# Fitting an antibody to a charged, helical site

How can a binder grip a surface where greasy side chains lie among charged ones? Covering the first is favorable, while burying the second is costly unless polar partners replace the lost water. This mostly helical site on an antibiotic biosynthesis monooxygenase from Thermincola poses that problem, mixing glutamates, lysines and an arginine with nonpolar residues.

Target sequence: MIISIGRLVFKPGMEAKGLETVFENSALGAEQKGCLEATVLQNLDNPAEVLLISKWQDQVSYSNAITNLKRDPKARRLFLKVLPQLEKQPTYASYKILPT

Starting antibody Fv: VH: DVQLQESGPSLVKPSQTLSLTCSVTGDFKHNKPWSWIRKFPGNRLEYMGYVGAVGLAEYNPSLKSRISITRDTSKNQYYLDLNSVTTEDTATYYCANSDLTYWGQGTLVTVSA VL: DIVLTQSPATLSVTPGNSVSLSCRASQSISNFLHWYQQKSHESPRLLIKYASTLESGIPSRFSGSGSGTDFTLSINSVETEDFGMYFCQQDLDDIHTFGGGTKLEIK

All structures and changes in binding described here are computed, and no experiment has checked them. Binder residues are marked HC (heavy chain) or LC (light chain), and unmarked residues belong to the target. Numbering runs sequentially along each chain. Each mutant is compared with the parent sequence, the best design up to that point.

## LC Phe32Ile

Q: What does LC Phe32Ile do in CDR-L1?

A: Predicted affinity falls sharply. LC Phe32 rests against Pro73 and Arg77, whereas the mutant has no reliable pose. A flat ring probably covers these residues in a way that branched isoleucine cannot.

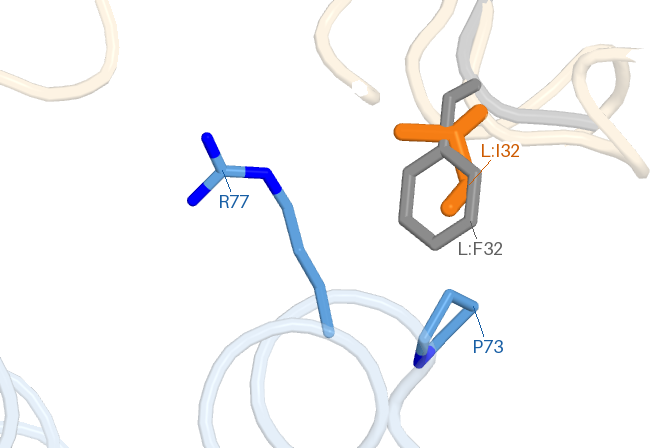
LC Phe32Ile beside Pro73 and Arg77, with the old side chain gray, the new one orange and target residues blue. Each close-up shows one of several predicted models, with close polar atoms joined by dashes; a bond that most other predictions lack is treated as absent in the text.

## LC Asn31Ile

Q: How does the neighboring swap, LC Asn31Ile, fare?

A: The mutant is a better predicted binder. LC Asn31 only grazes Pro73, while isoleucine packs against it, plausibly because a hydrocarbon suits the proline ring better than an amide does. This becomes the parent sequence.

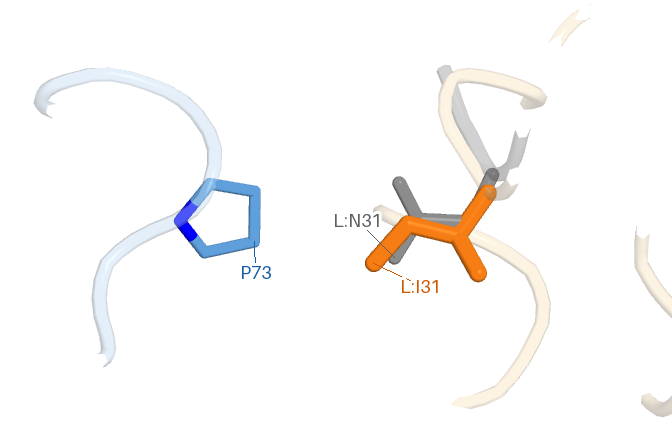
LC Asn31Ile beside Pro73.

## HC Pro33Thr

Q: What follows from HC Pro33Thr in CDR-H1?

A: Predicted affinity hardly moves, and the swap is not kept. Proline lies against Glu24, while threonine just brushes Glu20. HC Lys32 loses its Ala27 contact and its salt bridge to Glu31, and LC Tyr50 gains packing on Lys74, so the changes may offset each other.

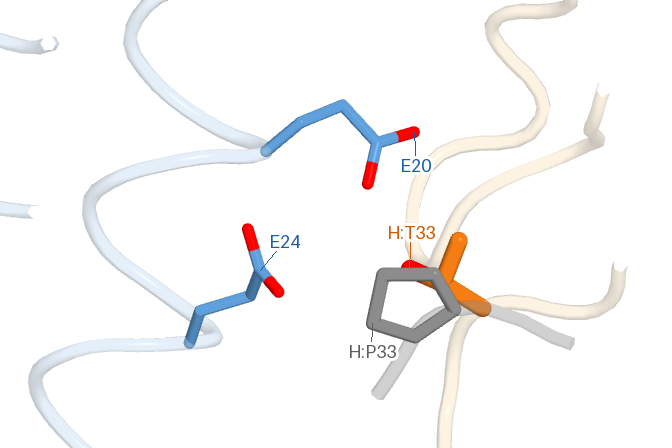
HC Pro33Thr with Glu20 and Glu24.

## HC Gly52Ser/LC Leu92Val

Q: What happens when HC Gly52Ser in CDR-H2 joins LC Leu92Val in CDR-L3?

A: The pair comes out far behind in the prediction. HC Gly52 originally skims Glu20 and LC Leu92 skims Arg77, but the mutant cannot be placed with confidence. Crowding near Glu20 is one possibility, though this mutant alone cannot separate the two swaps.

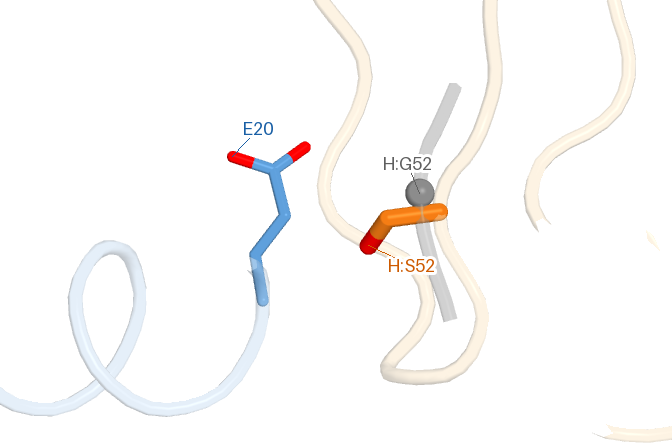
HC Gly52Ser near Glu20.

## HC Gly55Gln/Leu56Lys

Q: How does CDR-H2 respond to HC Gly55Gln/Leu56Lys?

A: Predicted affinity falls a long way. HC Gln55 lacks the glycine's backbone hydrogen bond to Glu20. HC Lys56 keeps its own bond and packing there but gives up the leucine's contacts with Ala16 and Lys17. Either loss could matter, and the added positive charge forms no salt bridge in return.

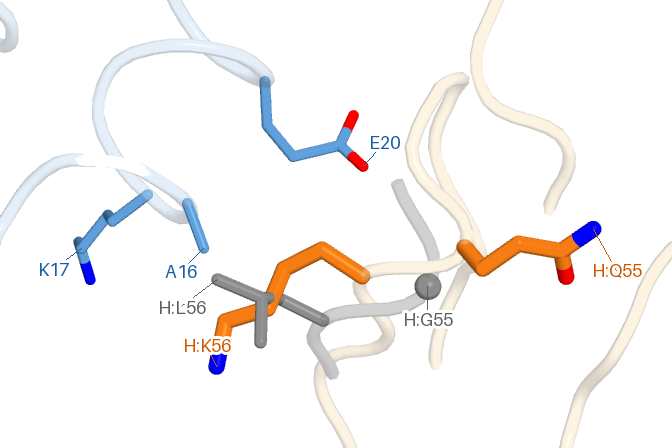
HC Gly55Gln/Leu56Lys with Ala16, Lys17 and Glu20.

## HC Leu56Tyr

Q: What does HC Leu56Tyr do in the same loop?

A: It draws level in the prediction, so the parent sequence stays. Like leucine, tyrosine covers Ala16, Lys17 and Glu20 and bonds to Glu20 through its backbone. Apart from small packing changes elsewhere, the ring seems to do the same job.

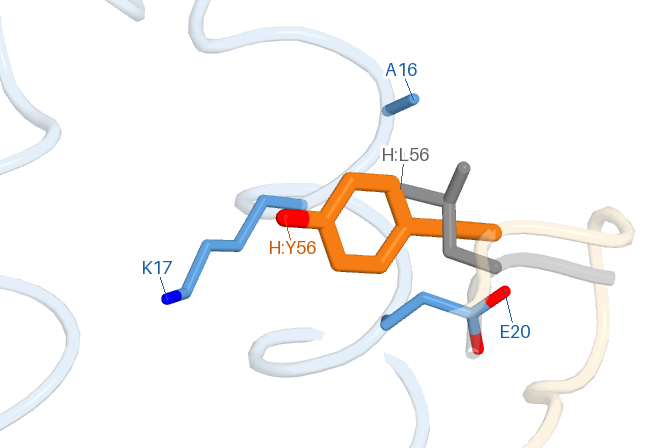
HC Leu56Tyr with Ala16, Lys17 and Glu20.

## HC Asp99Leu

Q: What is the effect of HC Asp99Leu in CDR-H3?

A: The mutant is a much poorer predicted binder. The aspartate packs against Lys74 and forms a salt bridge with it, and with leucine no dependable pose emerges. Removing the lysine's charge partner likely unsettles this arrangement.

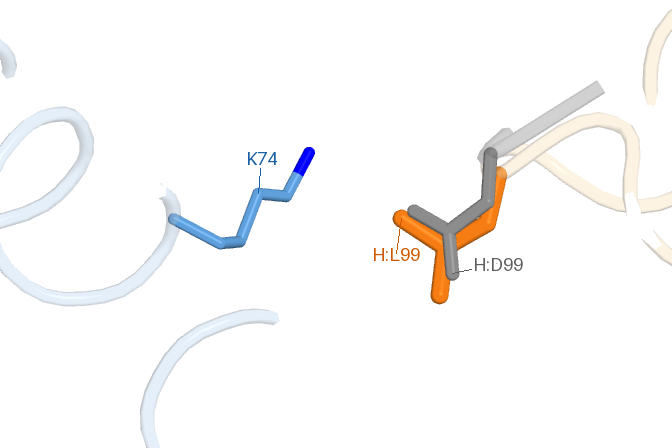
HC Asp99Leu beside Lys74.

## HC Leu56Asn/LC Tyr50Gln

Q: How do two amides fare, HC Leu56Asn in CDR-H2 and LC Tyr50Gln in CDR-L2?

A: Together they come out far behind in the prediction. HC Asn56 retains only the Ala16 contact, and LC Gln50 leaves Pro73 and merely grazes Lys74. HC Ala53 also loses its backbone bond to Glu20, although HC Tyr50 gains a hydrogen bond there. Both swaps remove nonpolar surface, so either may contribute.

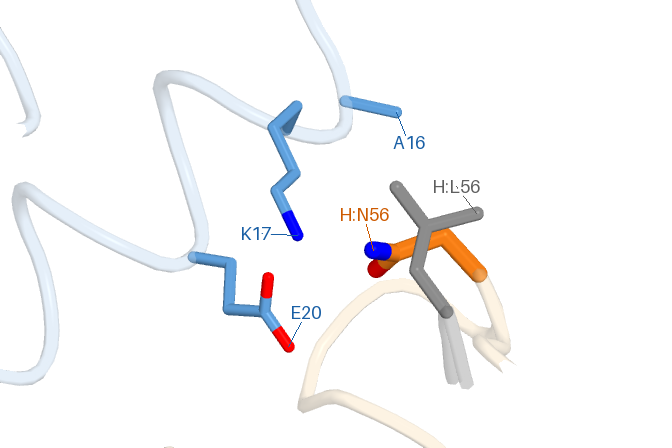
HC Leu56Asn with Ala16, Lys17 and Glu20.

## HC Gly52Thr

Q: What does HC Gly52Thr do on its own?

A: Predicted affinity falls steeply. Glycine sits at the edge of Glu20, and threonine leaves the complex without a trustworthy pose. The loop may need glycine's tiny size or its backbone freedom.

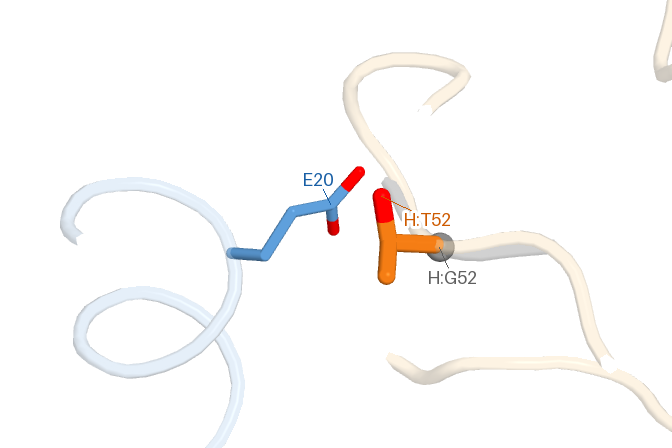
HC Gly52Thr near Glu20, with the mutant laid onto the earlier design's pose.

## LC Leu92Ile

Q: And LC Leu92Ile, in CDR-L3?

A: Predicted binding is essentially unchanged, and leucine stays. Both isomers touch Arg77 only lightly, so their different branching probably matters little in this pose.

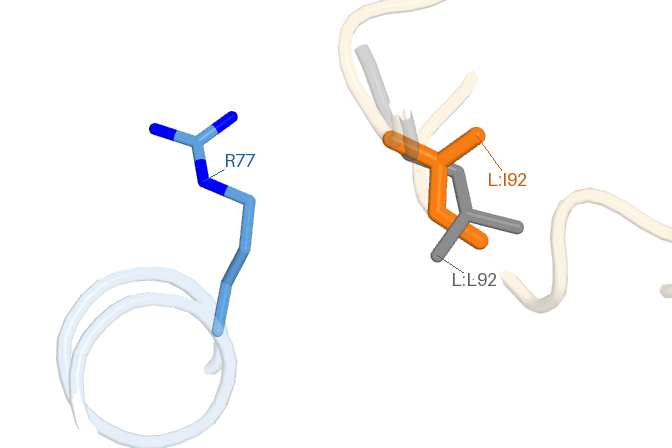
LC Leu92Ile near Arg77.

## LC Tyr50Thr

Q: What comes of LC Tyr50Thr in CDR-L2?

A: This is a far poorer predicted binder. Tyrosine leans on Pro73, while threonine makes no lasting contact with the target. Together with the earlier glutamine mutant, this suggests a need for the ring's reach and breadth.

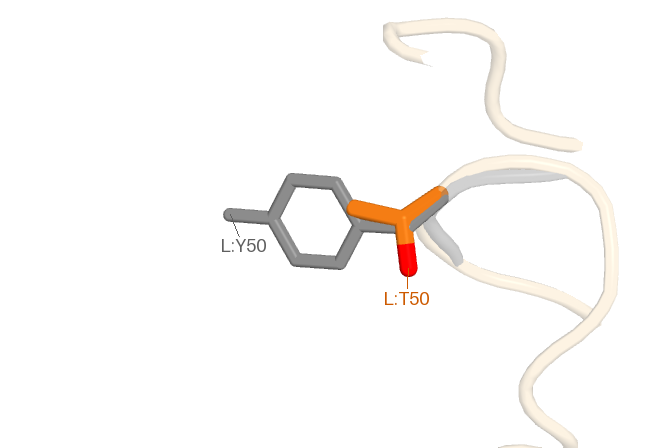
LC Tyr50Thr, with the old binder laid onto the new pose and no target residue close enough to draw.

## HC Ala53Trp

Q: How does HC Ala53Trp play out in CDR-H2?

A: Predicted affinity rises, giving a new parent sequence. Tryptophan keeps the alanine's backbone bond to Glu20 and its Phe23 contact, spreads onto Glu24 and Ala27, and hydrogen-bonds to Glu24. An indole offers both a broad face and a polar NH, which seems to suit this mixed patch. The gain comes even though HC Lys32 and HC Pro33 lose contacts and HC Asp99 now lies near the like-charged Glu24.

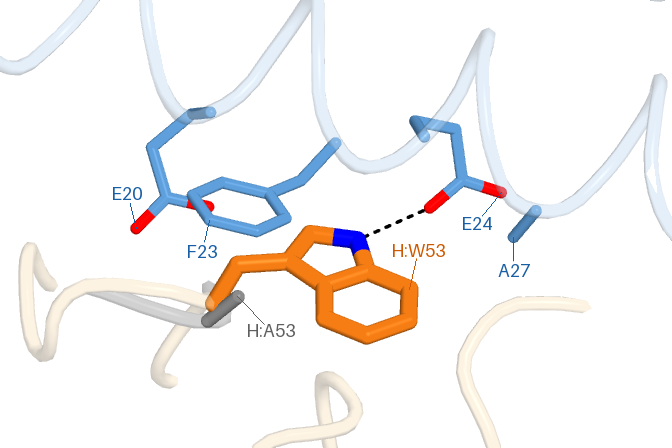
HC Ala53Trp with Glu20, Phe23, Glu24 and Ala27.

## HC Trp53Ala/LC Asp91Gly

Q: What if HC Trp53Ala is combined with LC Asp91Gly in CDR-L3?

A: The mutant comes out behind in the prediction. HC Ala53 cannot reach Glu24 or Ala27, though HC Lys32 recovers its salt bridge to Glu31. LC Gly91 preserves the backbone bond to Arg77. Undoing the tryptophan could account for the decline, and the glycine's own effect is unclear.

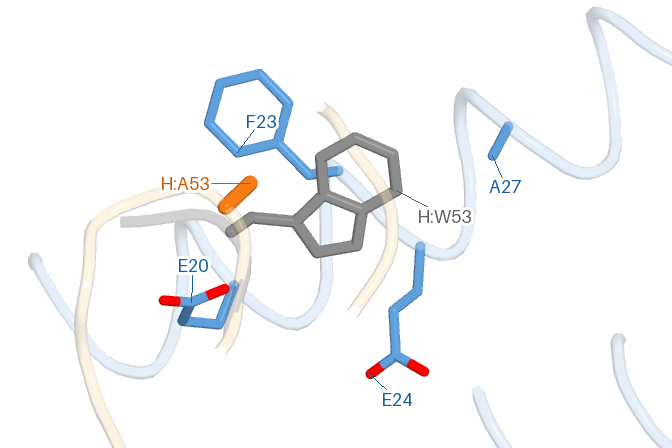
HC Trp53Ala with Glu20, Phe23, Glu24 and Ala27.

## LC Phe32Tyr/Asp91Ser

Q: What do LC Phe32Tyr/Asp91Ser do together in CDR-L1 and CDR-L3?

A: They come out ahead in the prediction, and both enter the parent sequence. The pose shifts: the LC ring moves from Pro73 and Arg77 onto Leu28, Asp72 and Lys74, and hydrogen-bonds to Asp72, as its new hydroxyl allows. The backbone bond from LC position 91 switches from Arg77 to Lys74. LC Ser30 gains Pro73 and HC Val54 gains Ala16, while HC Trp53 loses Ala27 and its Glu24 hydrogen bond, and HC Glu58 loses a salt bridge to Lys17. Neither swap can claim the improvement alone.

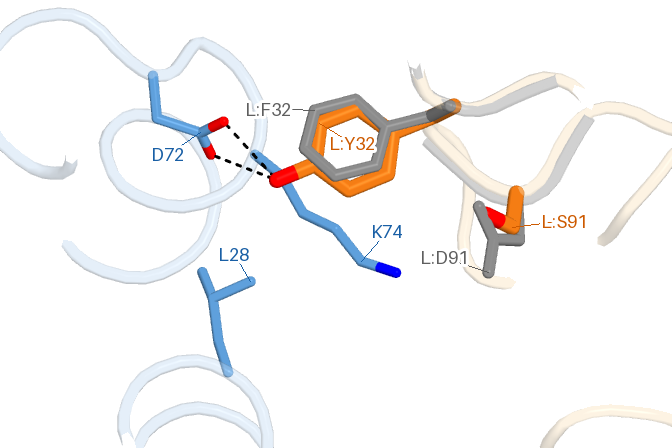
LC Phe32Tyr/Asp91Ser with Leu28, Asp72 and Lys74, the old binder laid onto the new pose.

## HC Gly52Ala

Q: What does one added methyl group do in HC Gly52Ala?

A: Predicted affinity falls heavily. Alanine presses on Glu20 where glycine only skims it, but HC Trp53 and HC Val54 lose their backbone bonds to that glutamate, and the tryptophan leaves Glu24. Even a methyl appears to displace the loop, which also fits the serine and threonine mutants.

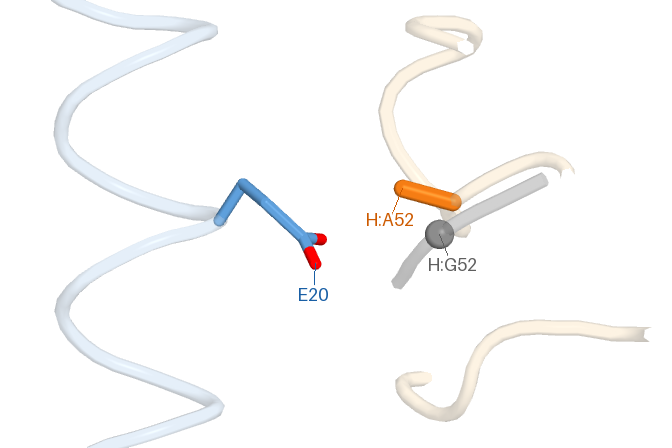
HC Gly52Ala beside Glu20.

## HC Val54Lys

Q: How does HC Val54Lys fare in CDR-H2?

A: It is a much poorer predicted binder. Lysine keeps the valine's contacts with Ala16 and Glu20, including the backbone bond, but loses Leu19 and Phe23. This spot apparently favors nonpolar packing over a positive charge, despite the nearby glutamate.

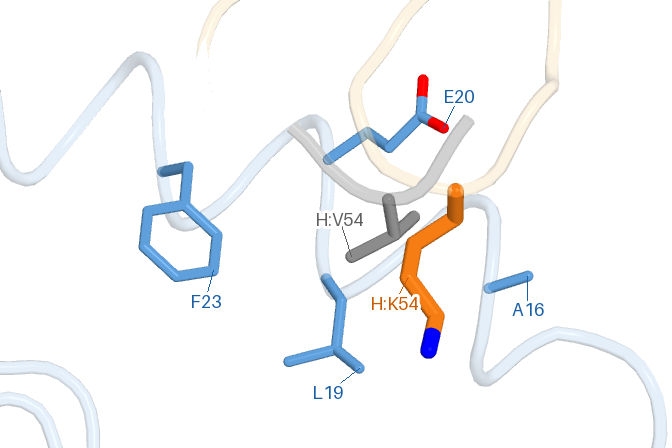
HC Val54Lys with Ala16, Leu19, Glu20 and Phe23.

## What this target wants

The best design carries HC Ala53Trp and LC Asn31Ile/Phe32Tyr/Asp91Ser. It is a far better predicted binder than the start, with a confidently modelled interface.

Final sequence: VH: DVQLQESGPSLVKPSQTLSLTCSVTGDFKHNKPWSWIRKFPGNRLEYMGYVGWVGLAEYNPSLKSRISITRDTSKNQYYLDLNSVTTEDTATYYCANSDLTYWGQGTLVTVSA VL: DIVLTQSPATLSVTPGNSVSLSCRASQSISIYLHWYQQKSHESPRLLIKYASTLESGIPSRFSGSGSGTDFTLSINSVETEDFGMYFCQQSLDDIHTFGGGTKLEIK

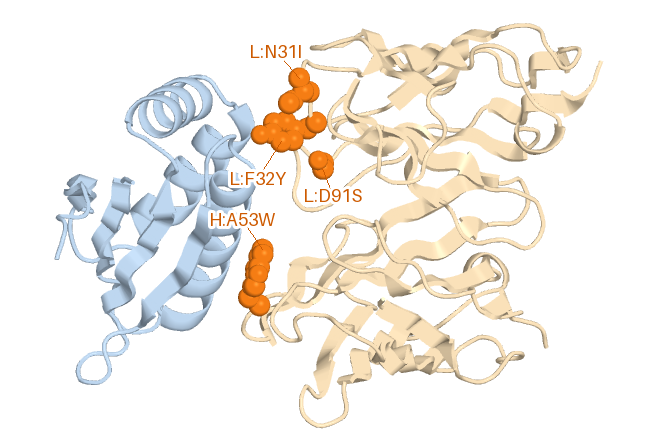
The final complex, with the target pale blue, the binder pale orange and side chains that differ from the start as orange spheres.

The predictions favor a CDR-H2 loop whose backbone, from HC position 53 to 56, hydrogen-bonds to Glu20. That grip goes with glycine at HC 52 and probably at HC 55. Around it, they favor tryptophan at HC 53 over Phe23 and Glu24, valine at HC 54 against Leu19 and Phe23, and leucine or tyrosine at HC 56 across Ala16 and Lys17.

On the other chain, they favor aromatic rings able to hydrogen-bond: LC Tyr32, paired with LC Ser91, meets Asp72, and LC Tyr50 ends up bonded to Glu31. LC Leu92 packs against Pro73, Lys74 and Arg77, while LC Asp93 and LC Asp94 form salt bridges with Arg77 and Lys81. LC Ile31 and HC Asp99 are favored in the earlier pose, though neither is among the final pose's main contacts.

The predictions argue against adding a side chain at HC 52, trading CDR-H2's nonpolar residues for charged or small polar ones, removing either LC ring, or putting leucine in place of HC Asp99.